Designing an antibody against an arginine-rich site

How can a binder grip a surface crowded with arginines? Their charged tips need polar partners, while their long stems and a neighbouring leucine offer nonpolar surface. That is the problem at this site on a response regulator transcription factor from Enterococcus faecium. Every structure and effect described here comes from a prediction model, and no binding was measured.

Target: MSGLRSGAEDYITKPFDLEELLARVEVVLRRNGKSSSNKLLKWKYIEINEKTRAVTARNQAVSLTPKEYELLLYLIRNKAIILPREKIYQKIWGREEEPNSRTLDLHIQRIRNKLQLGQDLRTIYGVCYLLEG

Starting antibody Fv: VH: EVQLQESGPSLVKPSQTLSLTCSVTGDSVSKQPWSWIRKFPGNKLEYMGYIDEDGITQYHPSLKSRISITRDTSKNQHYLQLSSVTTEDTATYYCANFALEYWGEGTLVTVSA VL: DIVLTQSPATLSVTPGDSVSLSCRASQSVQYDLHWYQQKSHESPRLLIKYARRLESGIPSRFSGSGSGTDFTLSINSVETEDFGMYFCQQSFNFPHTFGGGTKLEIK

Backbone model:
């Protein structure tokens, strides 16, 4: 899979999000180390099969809406990185958030509850989110 | 400026369904999540639930079998239905946005025979 | 459910006094703690969001502090319009919950 590494380096040379690149490299390294679980992403007690979109927390299946799934995936790929709410919203919803919208806050709360993330998913200063690494 | 106004009956008999309407002006009901809250006699507040901009709801566990929150985007309204009411459901009912930044005026609903 | 315990239940003061109202959470809510004022015959009014951020239009004599489980609303030089009920509310976990309130009344 040398092509993925070459493509990732070309991707790096453009002005863009370094955190996203690091998450991509991590996923590729895990996938190459697990021949039978080619799209498996792990974080602490959460496993995501990216091929099937199946999610488990502490070995229990968890049902997520499409937005909740994409949000969780983005947070795990950017674990230990403080993410501004506007960046998360634009990445997941593909547009700028309306003034006074709380849609992101609601989705954060849902995944915190459904995945029992507790204190591992942090609200930073009311304007950013952090999934502990 | 966002404004919210509750409407509905002030008196409901036990076992009936309480139905309230929240009319929203200054914002679109489809563009953010909206909530219902009630205040019991004795100043106890309870967050009843919400409906999000995609129509997905979440309800307080103690109400889950009896509560329904819905919306009508063409009327710019959202609604509360609470079935099988008892005198313990007597409260002032408020609508608000999800983050409780904008509140309606509140409407007192008394459940009595 | 996260339980919020407010103290004192009632606080009797003279206009011009400075006061502090306490809210304690049964588990950490980080900074997801908000303060509301409710006067007689009015709806609740957001004062402080995320423990410390003053809501637009709220007088600067109001301030919030704390994080985790222990939170304080402070009113510097109470004015006659400040008497009423004060509630804390957490948005960390669903269901969102409120404290039992502190009544601020004239002495």
């Amino acid at each position: 899979m040398s092509g993925l590494r070459s493509g990732a380096e070309d991707y790096i040379t453009k002005p863009f999000d370094l955190e996203e690149l690091l998450a991509r490299v991590e996923v590729v390294l895990r996938r190459n180390g697990k021949s039978s679980s080619n799209k498996l992403l792990k974080w602490k007690y959460i496993e995501i099969n990216e091929k099937t979109r199946a999610v488990t927390a502490r070995n229990q299946a968890v049902s997520l809406t499409p937005k909740e799934y994409e949000l969780l995936l983005y947070l795990i790929r950017n674990k230990a990185i403080i993410l501004p709410r506007e960046k998360i919203y634009q990445k997941i919803w593909g547009r700028e958030e309306e003034p006074n919208s709380r849609t992101l806050d609601l989705h954060i709360q849902r995944i915190r509850n459904k995945l029992q993330l507790g204190q591992d998913l942090r609200t930073i200063y009311g304007v950013c989110y952090l999934l502990e690494g | 400026e966002v404004q919210l106004q509750e409407s509905g009956p002030s008196l409901v008999k036990p076992s009936q369904t309480l139905s309230l309407t929240c009319s929203v002006t200054g914002d679109s009901v489809s563009k953010q999540p909206w909530s219902w809250i009630r205040k019991f006699p004795g100043n106890k507040l309870e967050y009843m639930g919400y409906i999000d901009e995609d129509g997905i709801t979440q309800y307080h566990p103690s109400l889950k079998s009896r509560i329904s929150i819905t919306r009508d985007t063409s009327k710019n309204q959202h609604y509360l239905q609470l079935s099988s009411v008892t005198t313990e459901d007597t409260a002032t009912y408020y609508c608000a946005n999800f983050a409780l930044e904008y509140w309606g005026e509140g409407t007192l609903v008394t459940v009595s025979a | 459910d996260i339980v919020l315990t407010q103290s004192p239940a009632t606080l009797s003061v003279t206009p011009g006094d400075s006061v502090s109202l306490s809210c304690r959470a049964s588990q950490s809510v980080q900074y997801d703690l908000h303060w509301y004022q409710q006067k007689s015959h009015e709806s609740p009014r957001l004062l402080i969001k995320y423990a410390r951020r003053l809501e637009s239009g709220i007088p600067s004599r109001f301030s919030g502090s704390g994080s985790g489980t222990d939170f304080t609303l402070s009113i510097n030089s109470v004015e006659t319009e400040d008497f009423g009920m004060y509630f804390c509310q957490q948005s960390f976990n669903f269901p969102h919950t409120f404290g039992g309130g502190t009544k601020l009344e004239i002495k």

The prefixes H: and L: mark the heavy and light chains, each numbered sequentially, and unprefixed residues belong to the target. A helical face presents Arg102, Thr103, Asp105, Leu106, Gln109, Arg110 and Arg112, beside strands and loops bearing Gln119, Thr123 and Tyr125. Each candidate is built on and compared with the incumbent, the best design so far. Edits come in pairs, so their individual effects remain uncertain.

We begin with L:Asp32→Glu + L:Asn93→Tyr. The aspartate, in CDR-L1, hydrogen-bonds to Thr123, while the CDR-L3 asparagine grazes Gln109 and Arg112. The pair is predicted to be neutral and is not kept. The longer glutamate adds a salt bridge to Arg112 and the tyrosine lies against that arginine, but L:Tyr50 loses its hydrogen bond to Asp105, perhaps offsetting the gains.

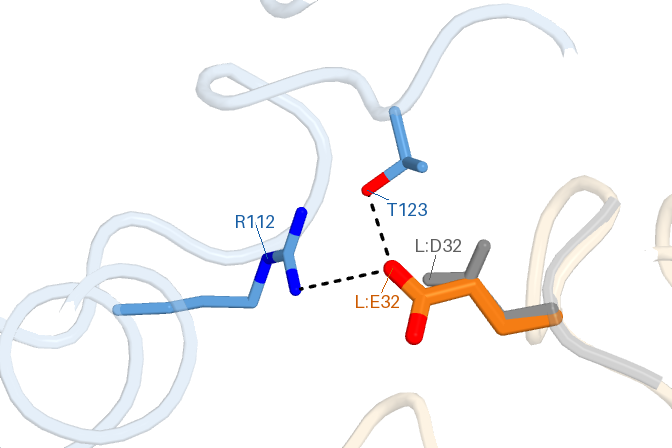
L:Asp32→Glu near Arg112 and Thr123, with the old side chain gray, the new one orange and target residues blue. Only one of the repeated predictions is pictured each time, with dashes for its possible hydrogen bonds; the description keeps to bonds found in a majority of the models.

Next comes H:Phe98→Tyr + L:His96→Ser. The CDR-H3 phenylalanine rests against Arg102, Asp105 and Leu106, and the CDR-L3 histidine hydrogen-bonds to Gln109. Predicted binding is essentially unchanged, so the incumbent stays. Serine makes no lasting contact, but the tyrosine now hydrogen-bonds to Gln109, so one partner may simply replace another.

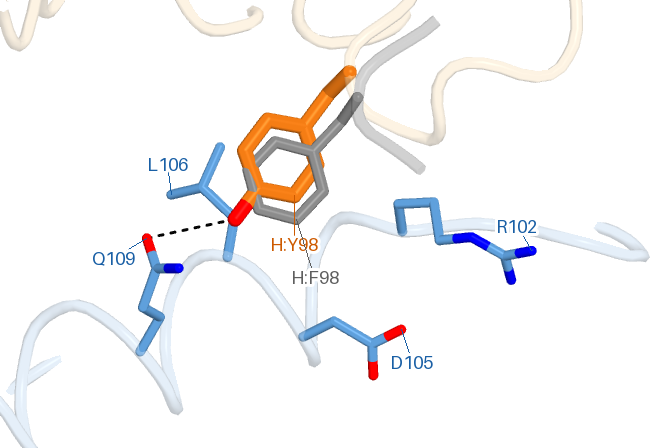
H:Phe98→Tyr with Arg102, Asp105, Leu106 and Gln109.

In L:Tyr50→Lys + L:Phe94→Met, the CDR-L2 tyrosine hydrogen-bonds to Asp105 and covers Thr123 and Gly126, while the phenylalanine only brushes Gln109. This candidate underperforms in silico. Lysine forms a salt bridge with Asp105 and methionine stays peripheral, but the ring's contacts disappear, as does the bond from L:Asp32 to Thr123. An exposed ion pair may not repay those losses.

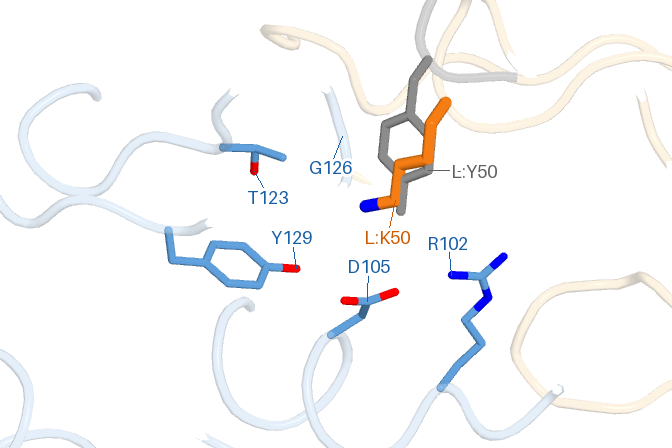
L:Tyr50→Lys with Asp105, Thr123 and Gly126.

Consider H:Glu53→Gln + L:Phe92→Gly. The CDR-H2 glutamate hydrogen-bonds to Thr103, and the CDR-L3 phenylalanine leans on Arg112 while its backbone bonds to it. Predicted binding is much weaker, with no reliable placement of the antibody. Losing either a negative charge or a ring on this basic surface could be responsible.

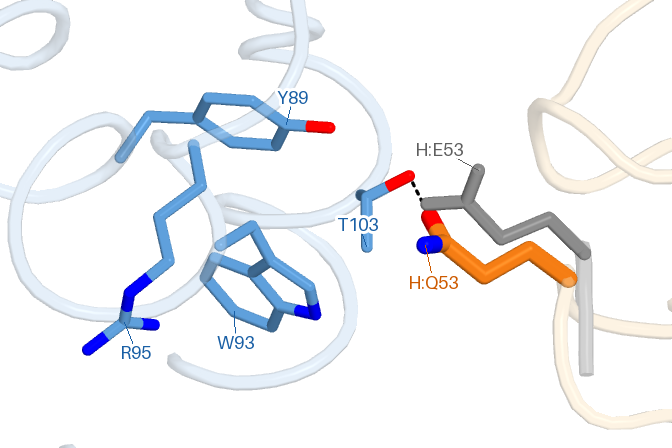
H:Glu53→Gln with Tyr89, Trp93, Arg95 and Thr103.

The pair H:Asp52→Glu + L:Phe94→Gln alters a CDR-H2 aspartate that touches Leu106 and forms a salt bridge with Arg110, along with the phenylalanine near Gln109. It is predicted to impair binding severely, and the docking becomes uncertain. Charge is conserved, so the acid's length may matter, though the light-chain edit could equally be at fault.

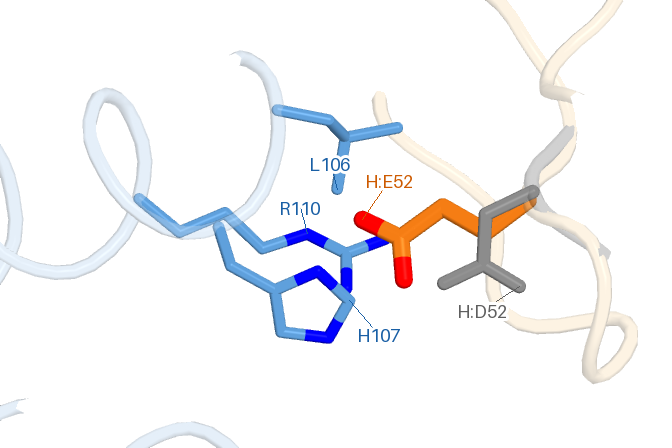
H:Asp52→Glu laid onto the earlier design's pose, with Leu106, His107 and Arg110.

With H:Glu53→Tyr + L:Ser91→Asp, we change Thr103's partner and a CDR-L3 serine whose backbone hydrogen-bonds to Gln109. The combination is predicted to be strongly deleterious. No dependable complex emerges; possibly the ring cannot stand in for the acid, or the new aspartate is poorly accommodated.

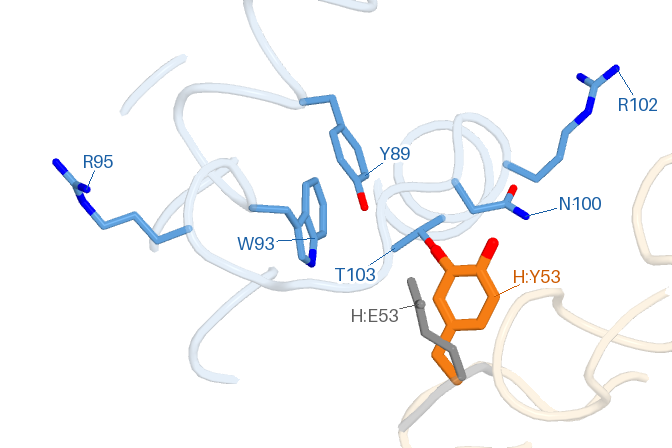
H:Glu53→Tyr with Arg95, Arg102 and Thr103.

Now take H:Gln58→Leu + L:Phe92→Glu. The CDR-H2 glutamine lies at the fringe of Arg110, and the phenylalanine rests on Arg112. The candidate underperforms badly in silico and has no trustworthy binding geometry. An acid beside an arginine looks attractive, but it may be a poor substitute for a broad nonpolar face.

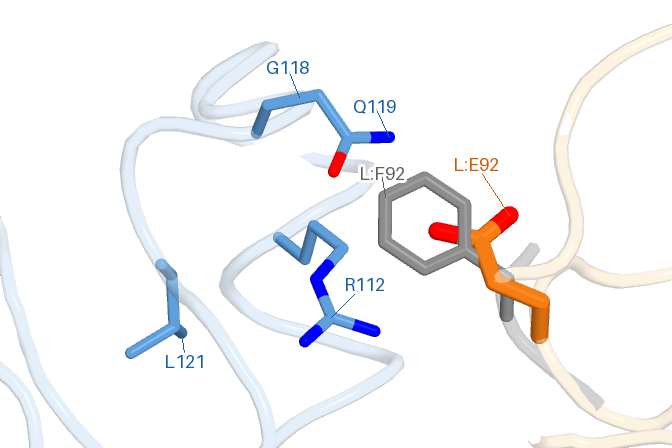
L:Phe92→Glu with Arg112, Gly118, Gln119 and Leu121.

L:Ser91→Gly + L:Phe92→Ile changes adjacent residues whose backbones bond to Gln109 and Arg112, respectively. Predicted binding is weaker. Glycine keeps its bond and isoleucine still touches Arg112, but the backbone bond to that arginine is gone, as is the bond from L:Asp32 to Thr123. A subtly altered loop shape could explain both losses.

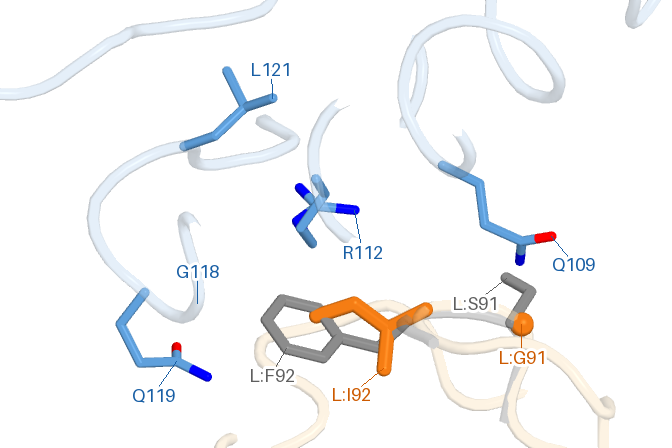
L:Ser91→Gly + L:Phe92→Ile with Gln109, Arg112 and Gln119.

H:Phe98→Trp + L:Asn93→Leu revisits the ring over Arg102, Asp105 and Leu106 and the asparagine skirting Gln109 and Arg112. The pair is predicted to improve binding and becomes the incumbent. Tryptophan spans Asp105, Leu106 and Gln109, while leucine settles against Arg112 and Asn113. Both plausibly bury more of the helix surface.

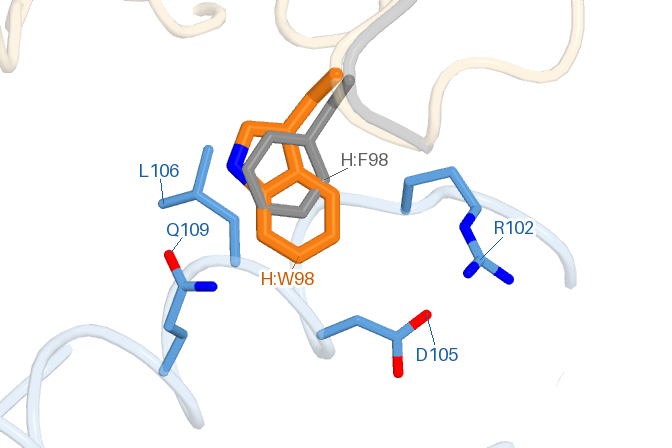
H:Phe98→Trp with Arg102, Asp105, Leu106 and Gln109.

Then comes H:Trp34→Ile + L:Asp32→Glu. The CDR-H1 tryptophan has no persistent target contact; the aspartate, in this incumbent, engages both Thr123 and Arg112. Predicted binding is stronger, and both edits are carried forward. Glutamate keeps the same partners and isoleucine stays off the target, while H:Asp52 gains contact with Leu106 and L:Arg53 with Tyr125. The effect may be indirect, and since L:Glu32 appeared earlier in a neutral pair, it cannot simply take the credit.

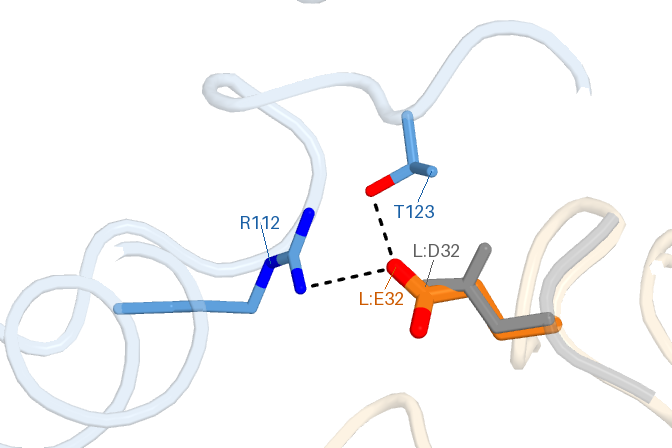
L:Asp32→Glu with Arg112 and Thr123.

H:Ile56→Asp + H:Asn97→Gln concerns marginal residues, the CDR-H2 isoleucine near Thr65 and Arg110 and the CDR-H3 asparagine near Arg102. These edits are predicted to be deleterious. Both replacements remain marginal, with no salt bridge from the aspartate, and L:Arg53 trades its contact with Tyr125 for a bond to the Gly126 backbone. The contacts offer no clear explanation.

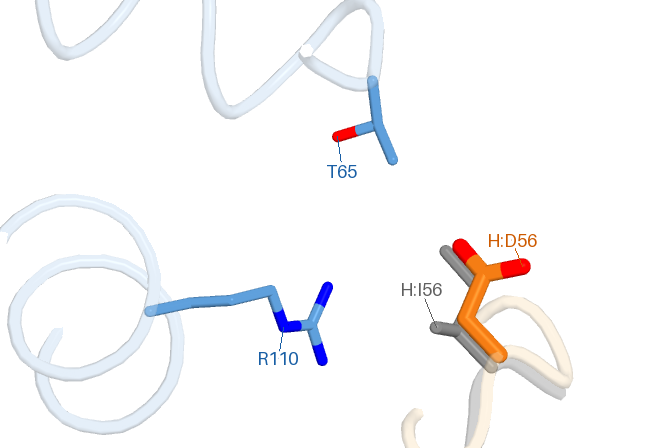
H:Ile56→Asp with Thr65 and Arg110.

In L:Arg52→Tyr + L:Leu93→Ser, the CDR-L2 arginine lies against Tyr125 and the leucine against Arg112. The result underperforms in silico. The new tyrosine still meets Tyr125, but serine only skims Gln109, and L:Arg53 again shifts from Tyr125 to Gly126. Uncovering Arg112 is a plausible cost.

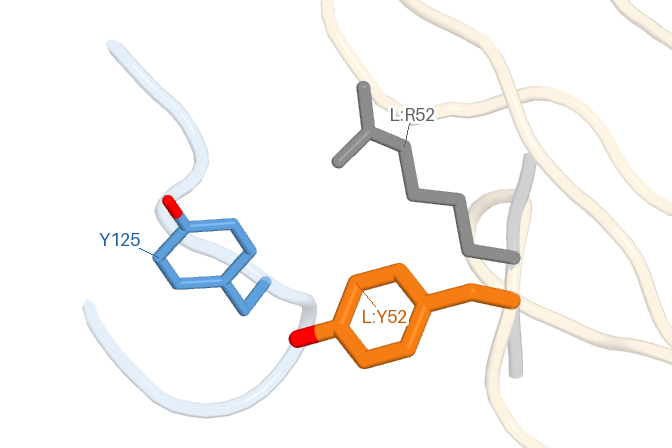
L:Arg52→Tyr beside Tyr125.

H:Asp52→Phe + L:Ser28→Thr replaces the acid paired with Arg110 and a CDR-L1 serine that hydrogen-bonds to Gln119 through side chain and backbone. Predicted binding is far weaker, and the model cannot settle on a complex. Phenylalanine cannot form the salt bridge, although the threonine may also contribute.

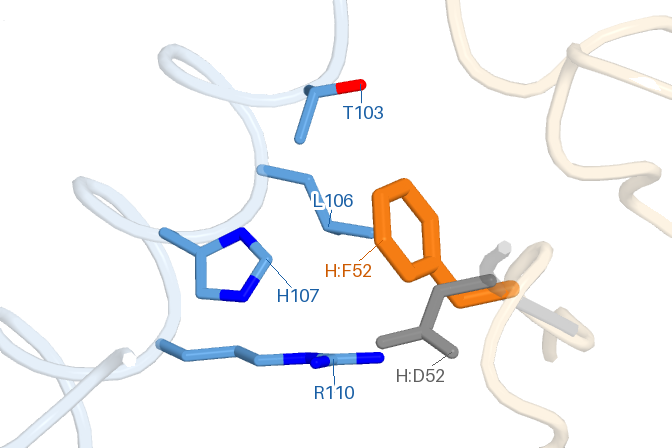
H:Asp52→Phe with Thr103, Leu106, His107 and Arg110.

L:Ser91→Thr + L:Leu93→Phe enlarges the serine bonded to Gln109 and the leucine covering Arg112. This is predicted to impair binding greatly. Threonine retains the backbone bond, but phenylalanine leaves Arg112 for glancing contact with Gly118 and Gln119, and L:Gln30 and L:Phe92 gain contacts with Gln119. The loop may be rearranging, though ring size alone is a doubtful cause, since tyrosine at L:93 did reach Arg112.

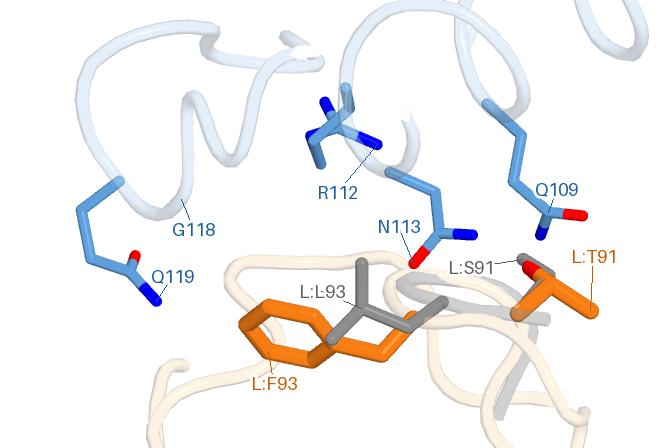
L:Ser91→Thr + L:Leu93→Phe with Gln109, Arg112, Gly118 and Gln119.

H:Glu53→Lys + L:Ser28→Thr alters the hydrogen-bond partners of Thr103 and Gln119. The candidate falls far behind the incumbent in silico. The antibody adopts a different pose, with lysine just reaching Glu70 and threonine making no stable contact. Charge reversal near the arginines may be the cause, but neutral replacements at H:53 also accompany large predicted losses, suggesting that the acid itself matters.

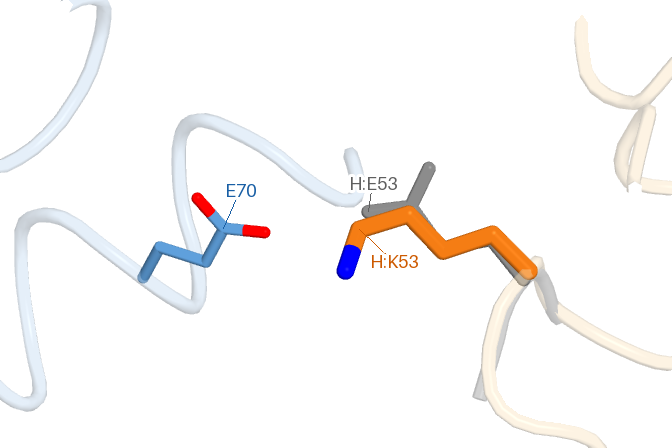
H:Glu53→Lys with Glu70, the old binder laid onto the new pose.

H:Pro33→Ala + H:Ala99→Leu changes a CDR-H1 proline touching Leu106 and a CDR-H3 alanine touching Arg102. The pair is predicted to be beneficial and is kept. The new alanine largely withdraws from Leu106, while leucine lies against Arg102 and H:Trp98 now reaches it too. Fuller nonpolar cover of that arginine is a likely reason.

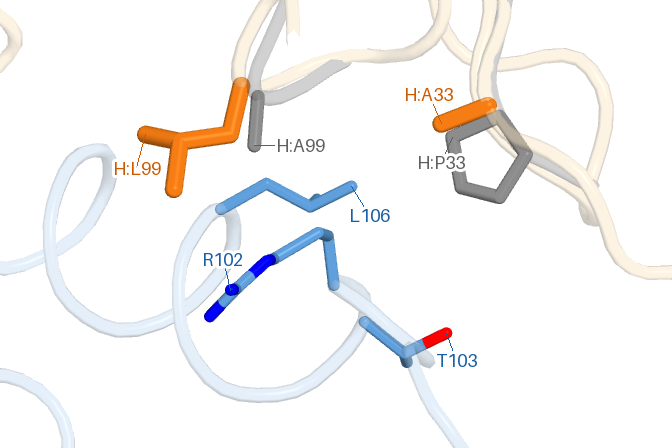
H:Pro33→Ala + H:Ala99→Leu with Arg102, Thr103 and Leu106.

This incumbent is the best design overall, carrying H:Pro33→Ala + H:Trp34→Ile + H:Phe98→Trp + H:Ala99→Leu + L:Asp32→Glu + L:Asn93→Leu. Its predicted binding is far stronger than the starting design's, and its interface is modelled with confidence.

Final Fv: VH: EVQLQESGPSLVKPSQTLSLTCSVTGDSVSKQAISWIRKFPGNKLEYMGYIDEDGITQYHPSLKSRISITRDTSKNQHYLQLSSVTTEDTATYYCANWLLEYWGEGTLVTVSA VL: DIVLTQSPATLSVTPGDSVSLSCRASQSVQYELHWYQQKSHESPRLLIKYARRLESGIPSRFSGSGSGTDFTLSINSVETEDFGMYFCQQSFLFPHTFGGGTKLEIK

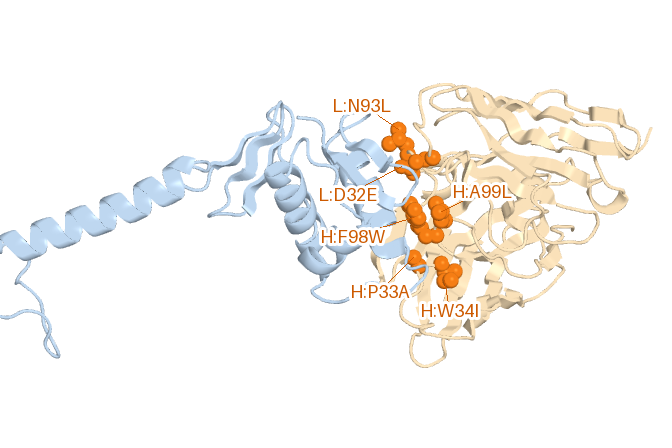
The whole final complex, with the target pale blue, the binder pale orange and side chains that differ from the start as orange spheres.

What does this target want? The predictions favor giving its arginines both an acid and close side-chain packing. Arg102 takes H:Glu101 together with H:Leu99 and H:Trp98, whose large ring also covers Leu106. Arg112 takes L:Glu32 together with aromatic L:Phe92 and aliphatic L:Leu93. Arg110 pairs with the short acid H:Asp52 and the hydroxyl of H:Tyr50.

Around these, the predictions favor an acid at H:53 for Thr103, small serines at L:91 and L:28 for Gln109 and Gln119, and tyrosine at L:50 beside Tyr125 and Gly126. With the caution that paired edits require, they disfavor replacing H:Asp52 or H:Glu53, giving up the rings at L:50 or L:92, and adding charge merely because an opposite charge lies nearby.